Student: The target is the FeoB-type G domain of the Fe(2+) transporter FeoB from Campylobacter jejuni.

Target sequence: KIKIALVGQPNVGKSLLINALCKANMKVGNFSGVTIEKASAKTFYKNYEFEVIDLPGTYSLDGYSEEEKITRHFLNQNDYDVIVNVLDATNLERNLILSAELLSLNKKMLLALNMCDEAKKEGIELDTSILSQEFQSQVVEISAKTKENLELLLQKIIILFES

Starting minibinder: MTKDEKYKKEMLELLKFAKKIKDEKDEKKKEKLKKKFLKKSGKFLKRLSKDKGKTAQRIFVRLIILRGMVEKNLVTDELIDRFTKRL

Folding the sequences together gives this model.
């Protein structure tokens, strides 16, 4: 069983990704002591059960909003195995700040780079090997909308979990 | 001086600038320095965004992060050291 902390800024396609990975197997509740929605879902791939914990969208771990406090508190615990940081490739400047903050947690982390086809149309081309080197993390280009590379994402998560 | 060497020199100057801002105790002076840093580094970021070379892309990623950390007062000596290495 692999527990995934799914982290990203608002509107990066996190919810669409969860639906694509887990389909109708969603559970919804609240984080402890607040009315902020906690969603988790399960999926199976090869001989692994994955639990995907959808953390509130946040721009920074160092903010004062309830969403930021909940995400920071959860990530400082050990109740997950890996971090999957979902990035919007069309807005790397904002998204990479959060990624850099996540790197400082010294947890197993993978970068899921979403919206790459839109970014290419806008003239944004970044060699993912550079991101992988700078974050010492695997980078997987995905499309939550078209479901491109979602199986590859799950394969990379298994590799990260067993490393 | 090559284009890559010019990029590296410019990034090193901005890292020194970020350290000066981190160490500044006067809040009014610090905010003035932050504005100057973000303006100068923004012009550099735009130039880097047009260059597909590996050196330019590495500096581009580091500069995005550095700009955000300067803006939020999150720069540390560890960050500066890490971004200075392997330019």
């Amino acid at each position: 069983k692999i527990k995934i902390a799914l982290v990203g800024q608002p509107n990066v396609g996190k919810s669409l990704l969860i639906n694509a990975l887990c389909k109708a197997n969603m559970k919804v509740g609240n984080f402890s002591g607040v009315t902020i929605e906690k969603a988790s879902a399960k999926t199976f791939y090869k001989n692994y059960e994955f639990e995907v914990i959808d953390l509130p969208g946040t721009y920074s771990l160092d903010g004062y909003s309830e969403e930021e406090k909940i995400t920071r508190h959860f990530l400082n615990q050990n109740d997950y195995d890996v971090i999957v940081n979902v990035l919007d490739a069309t807005n790397l400047e904002r998204n990479l700040i959060l990624s850099a903050e996540l790197l400082s947690l010294n947890k197993k982390m993978l970068l899921a780079l979403n919206m790459c086809d839109e970014a290419k149309k806008e003239g944004i081309e970044l060699d993912t090997s550079i991101l992988s080197q700078e974050f010492q993390s695997q980078v997987v280009e995905i499309s939550a909308k078209t479901k491109e590379n979602l199986e590859l994402l799950l394969q990379k998560i298994i590799i990260l979990f067993e490393s | 001086m090559t284009k890559d060497e010019k990029y590296k020199k410019e990034m090193l100057e901005l890292l020194k600038f970020a350290k000066k801002i981190k160490d500044e105790k006067d809040e009014k002076k610090k905010e003035k320095l932050k504005k100057k840093f973000l303006k100068k580094s923004g012009k550099f970021l735009k130039r880097l965004s047009k260059d597909k070379g590996k050196t330019a892309q590495r500096i581009f990623v580091r500069l995005i992060i550095l700009r955000g950390m300067v803006e939020k007062n999150l720069v540390t000596d560890e960050l500066i050291d890490r971004f200075t290495k392997r330019l």

Tutor: Every structure and outcome here comes from computational prediction, with nothing measured in an assay.

Student: What does p.Arg86Asn do to the binder?

Tutor: It is predicted to be harmless but no help, so the starting design stays as the parent. Neither side chain at this helix 4 position keeps steady contact with the target.

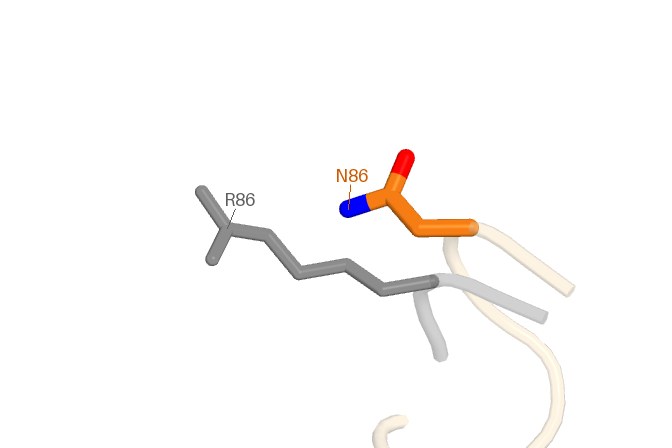
The p.Arg86Asn site, with the old side chain gray and the new one orange; target residues, blue in close-ups, are too distant to appear. Throughout, dashed lines are the polar contacts of just the one model drawn; the text goes by what most predictions agree on, which may be fewer bonds.

Student: What about p.Thr55Val, p.Gly68Val and p.Glu71Arg?

Tutor: This mutant scores far below the parent. Of these helix 3 residues, only Gly68 grazes the target, at Ile97. The mutant cannot be placed reliably, so contacts cannot identify the cause.

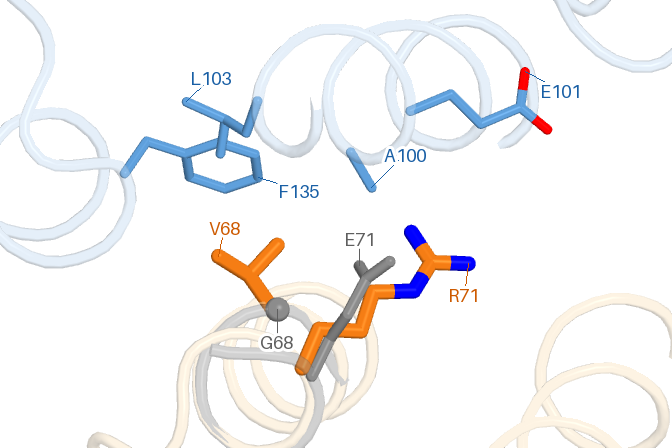
The p.Gly68Val and p.Glu71Arg sites, parent overlaid on the mutant pose, with target Ala100, Glu101, Leu103 and Phe135.

Student: And p.Arg62Lys, p.Leu79Ile and p.Thr84Ile?

Tutor: The predicted effect is negative. Lysine keeps the salt bridge from helix 3 to target Glu134, and both helix 4 positions stay off the interface. Binder Lys52 loses its salt bridge to target Glu125, and binder Gln57 its hydrogen bond to the target's Asp127 backbone, which may explain the drop.

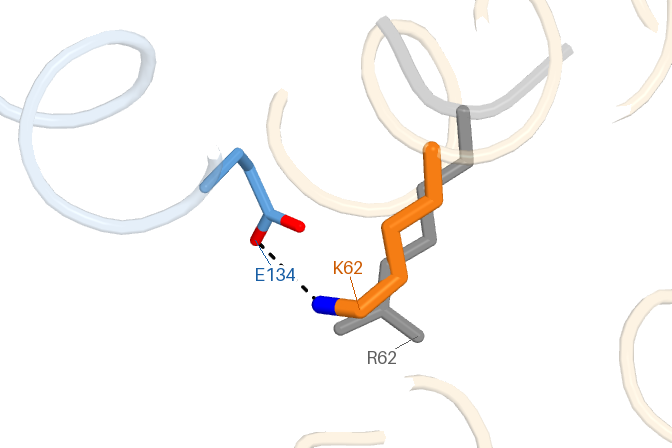
The p.Arg62Lys change beside target Glu134.

Student: How do p.Gln57Val, p.Ile64Lys and p.Arg82Val fare?

Tutor: They are predicted to be very harmful, leaving no dependable pose. In the parent, Gln57 hydrogen-bonds to the target backbone at Glu125 and Asp127, Ile64 rests against target Glu93 and Leu96, and Arg82 hardly reaches the target. Valine's side chain cannot make those bonds, and lysine brings charge to a partly greasy patch. Either could matter.

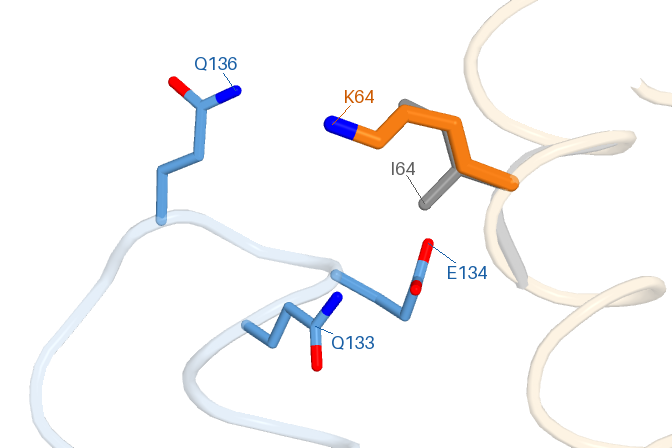
The p.Ile64Lys site, parent overlaid on the mutant pose, with target Gln133, Glu134 and Gln136.

Student: What about p.Val61Arg alone?

Tutor: It greatly underperforms in silico. Val61, in helix 3, nestles against target Leu126, Leu131 and Glu134. A long, charged arginine probably cannot fit this largely hydrophobic spot, and the mutant's placement is uncertain.

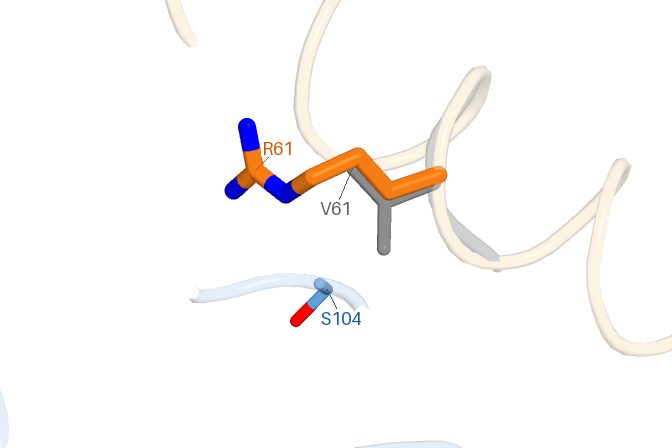
The p.Val61Arg site, parent overlaid on the mutant pose, with target Ser104.

Student: And p.Arg62Gln?

Tutor: It scores slightly above the parent and replaces it. Glutamine still lies against target Glu134, trading the salt bridge for a hydrogen bond. Binder Val61 gains contact with target Ile130 and Phe135, so the smaller side chain may let helix 3 settle more snugly.

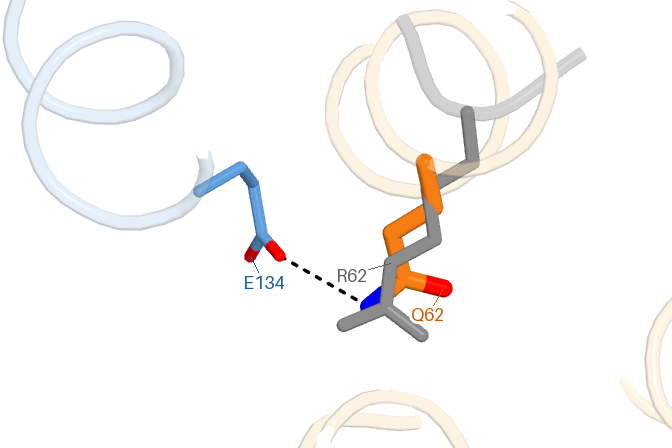
The p.Arg62Gln change beside target Glu134.

Student: What comes of p.Lys52Ser, p.Met69Tyr and p.Arg86Asn?

Tutor: This mutant is expected to be a much stronger binder and becomes the parent. In helix 3, Met69 touches target Ala100, whereas Tyr69 lies against target Ser104 and hydrogen-bonds to its backbone, as suits a ring bearing a hydroxyl. Arg86, which in the outgoing parent reaches target Gln133 and Glu134, gives way to a short amide that hydrogen-bonds to both. Loop residue Ser52 gives up the salt bridge to target Glu125. Since p.Arg86Asn alone is neutral in the starting design, tyrosine is a plausible contributor, but it is not isolated.

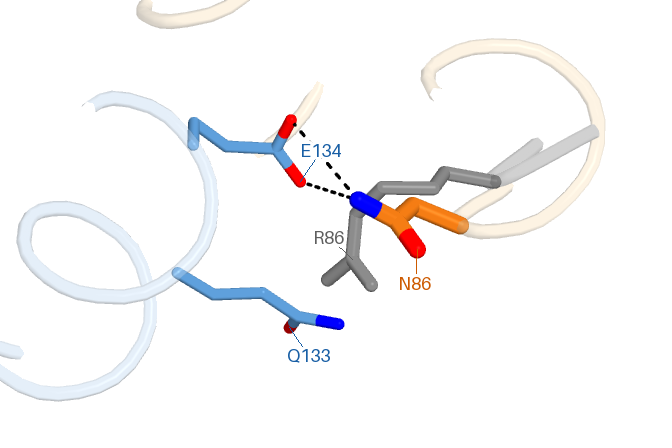
The p.Arg86Asn change with target Gln133 and Glu134.

Student: What does p.Phe44Leu do?

Tutor: Its predicted effect is neutral, and the parent stays. Neither side chain at this helix 2 position engages the target steadily.

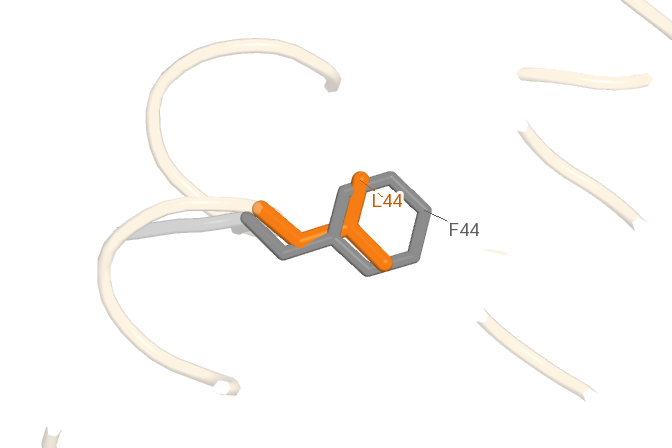
The p.Phe44Leu site, with no target residue near enough to show.

Student: And p.Gln62Arg, p.Tyr69Met and p.Asn86Arg?

Tutor: Together they score far below the parent. Arg62 regains its salt bridge to target Glu134, but Met69 touches target Ser104 without the backbone hydrogen bond, and Arg86 loses hold of target Gln133 and Glu134. Binder Ser52 remains, so it seems insufficient by itself for the earlier gain.

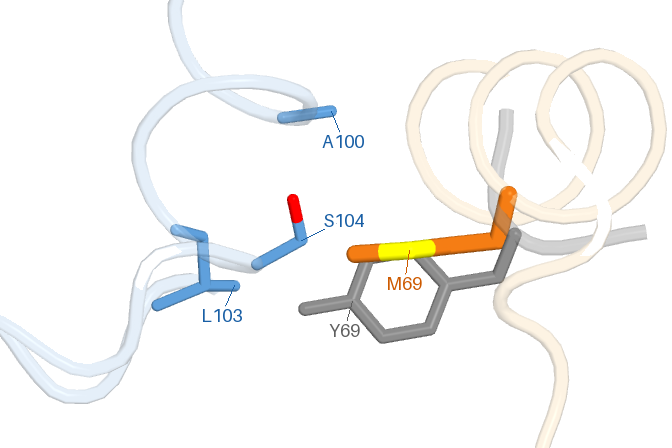
The p.Tyr69Met change with target Ala100, Leu103 and Ser104.

Student: What about p.Lys32Glu, p.Ser52Lys, p.Lys72Gln and p.Leu79Ile?

Tutor: The predicted effect is strongly negative, with no trustworthy pose. Of these parent residues, only Lys72 in helix 3 holds the target, through salt bridges to Asp62 and Glu101. Removing its charge beside that acidic pair may be costly, though the other changes could contribute.

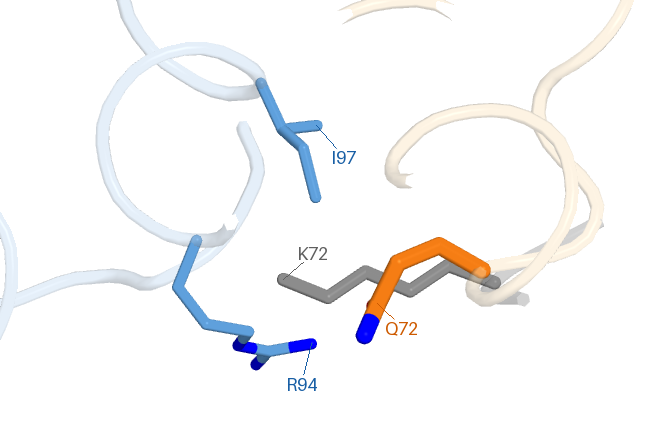
The p.Lys72Gln site, parent overlaid on the mutant pose, with target Arg94 and Ile97.

Student: How about p.Lys54Tyr, p.Ile64Val and p.Arg82Gln?

Tutor: This mutant is expected to be a much weaker binder, and its pose shifts. Tyr54 meets target Ile130 and Gln133 but forfeits lysine's salt bridge to Asp127. The shorter Val64 no longer reaches target Ile97, and Gln82 loses the hydrogen bond to target Gln136. Their shares of the loss cannot be separated.

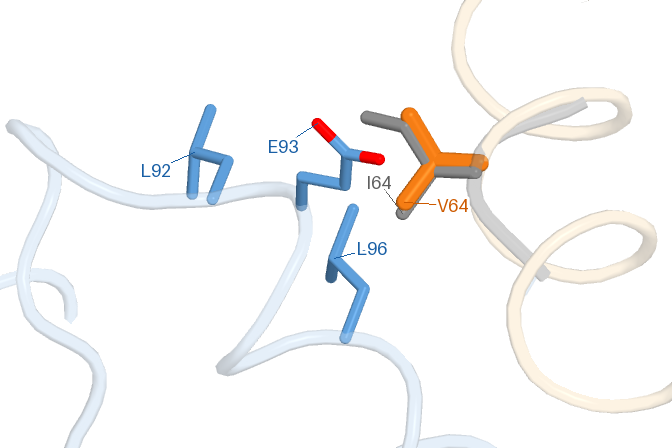
The p.Ile64Val site, parent overlaid on the mutant pose, with target Leu92, Glu93 and Leu96.

Student: What happens with p.Leu38Lys, p.Gly68Val, p.Glu71Arg and p.Thr76Ile?

Tutor: The mutant outperforms the parent in silico, and all four changes carry forward. None of the old residues has a steady target contact. Now Val68 fills space against target Ile97, Ala100 and Glu101, while Arg71 reverses a negative charge and pairs with target Asp62 and Glu101, taking over the latter from binder Lys72. Lys38 in helix 2 and Ile76 in a loop stay off the interface, so the helix 3 pair probably drives the gain. That same pair scores poorly alongside p.Thr55Val in the starting design, suggesting that its value depends on the surrounding sequence.

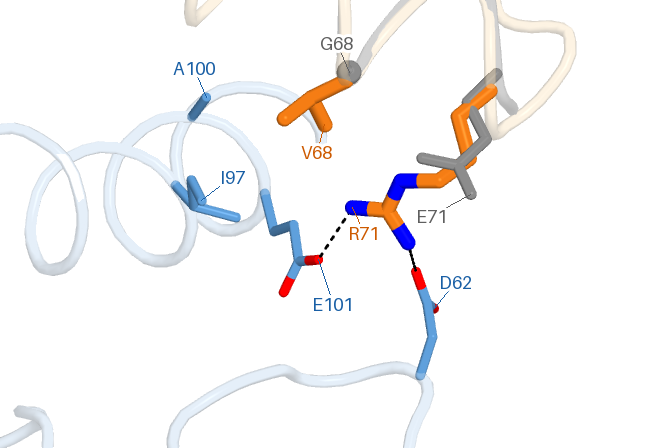
The p.Gly68Val and p.Glu71Arg changes with target Asp62, Ile97, Ala100 and Glu101.

Student: And p.Lys38Arg, p.Gln62Met, p.Tyr69Met and p.Asn86Arg?

Tutor: They are predicted to be very harmful. The binder sits differently, with Met62 and Arg86 at target Glu93, Met69 at target Ala100, and Arg38 out of contact. Losing the amide hydrogen bonds to target Gln133 and Glu134, along with tyrosine's contact at Ser104, may undo the parent's arrangement.

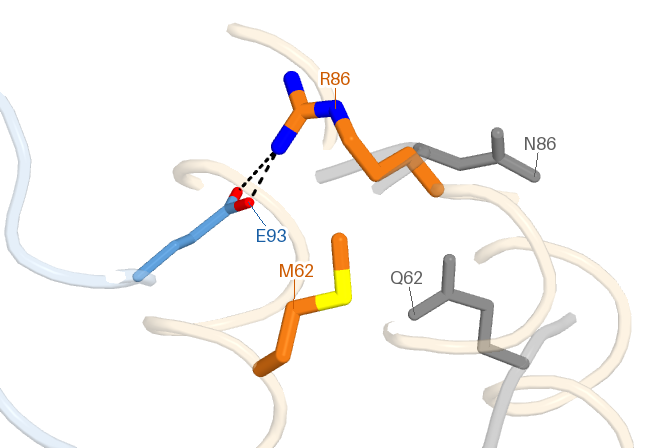
The p.Asn86Arg and p.Gln62Met sites, parent overlaid on the mutant pose, with target Glu93.

Student: What about p.Tyr7Leu, p.Met11Phe and p.Gln62Arg?

Tutor: This mutant scores about level with the parent and is not kept. Both helix 1 positions stay clear of the target, and Arg62 swaps the hydrogen bond to target Glu134 for a salt bridge. Either polar partner seems acceptable here.

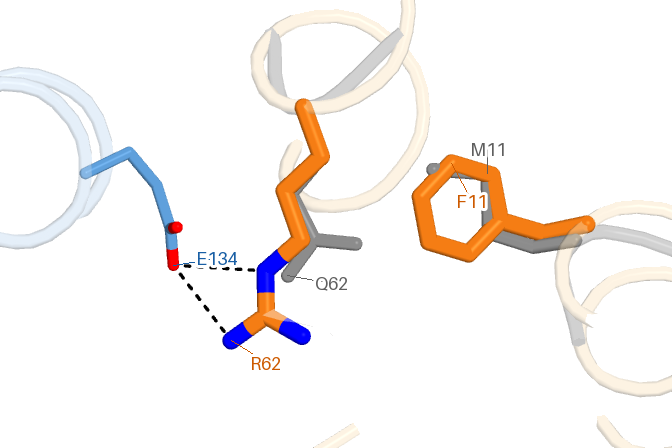
The p.Gln62Arg and p.Met11Phe changes, with target Glu134.

Student: And p.Gln62Met, p.Tyr69Met and p.Asn86Arg, keeping Lys38?

Tutor: That mutant underperforms by a wide margin in silico and has no reliable pose. These changes therefore do harm without p.Lys38Arg, probably by disrupting the parent's contacts with target Ser104, Gln133 and Glu134.

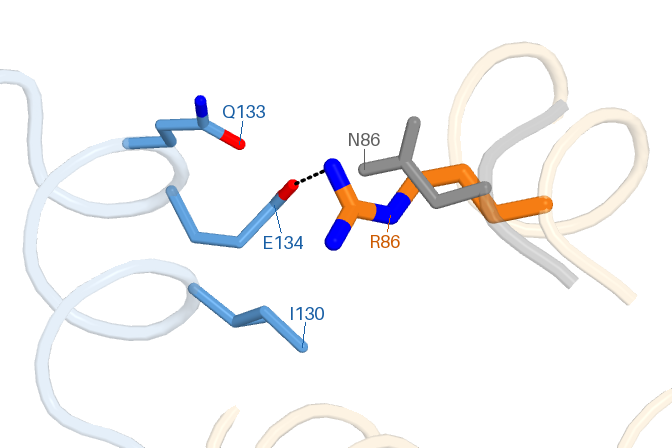
The p.Asn86Arg site, parent overlaid on the mutant pose, with target Ile130, Gln133 and Glu134.

Student: Which design is best overall?

Tutor: The one carrying p.Leu38Lys, p.Lys52Ser, p.Arg62Gln, p.Gly68Val, p.Met69Tyr, p.Glu71Arg, p.Thr76Ile and p.Arg86Asn. It scores far above the start, with a confidently predicted interface.

Its sequence: MTKDEKYKKEMLELLKFAKKIKDEKDEKKKEKLKKKFKKKSGKFLKRLSKDSGKTAQRIFVQLIILRVYVRKNLVIDELIDRFTKNL

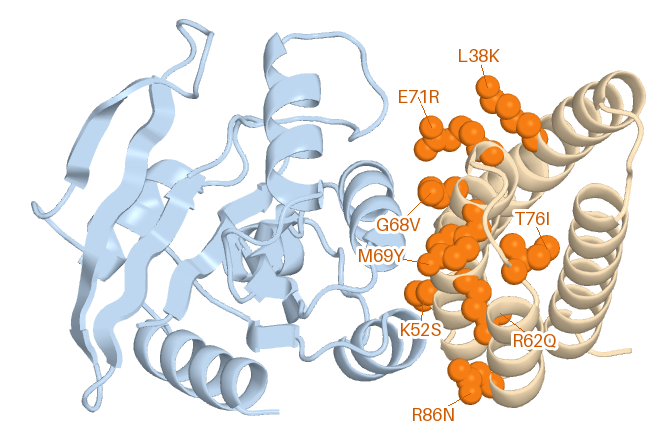
The final complex, with the target pale blue, the binder pale orange and side chains that differ from the start as orange spheres.

Student: So what does this target want from a binder?

Tutor: The predictions favor a hydrophobic stripe on helix 3, where Val61, Ile64, Ile65 and Val68 cover target Leu96, Ile97, Ala100, Leu103, Leu131 and Phe135, with Tyr69 alongside at target Ser104. Positive charges flank it: binder Lys54 faces target Asp127, while binder Arg71 and Lys72 face the target's Asp62 and Glu101 patch.

They also favor polar side chains around the rim. Binder Gln57 bonds to the target backbone at Glu125 and Asp127, and binder Arg58, Gln62, Arg82 and Asn86 engage the target's Gln133, Glu134 and Gln136 region.

The clearest thing to avoid is a bulky, charged residue like arginine at binder position 61. From combined changes only, the predictions also argue against charging or shortening Ile64, removing the polar groups of Lys54, Gln57, Lys72 or Arg82, and giving up Tyr69 and Asn86 together.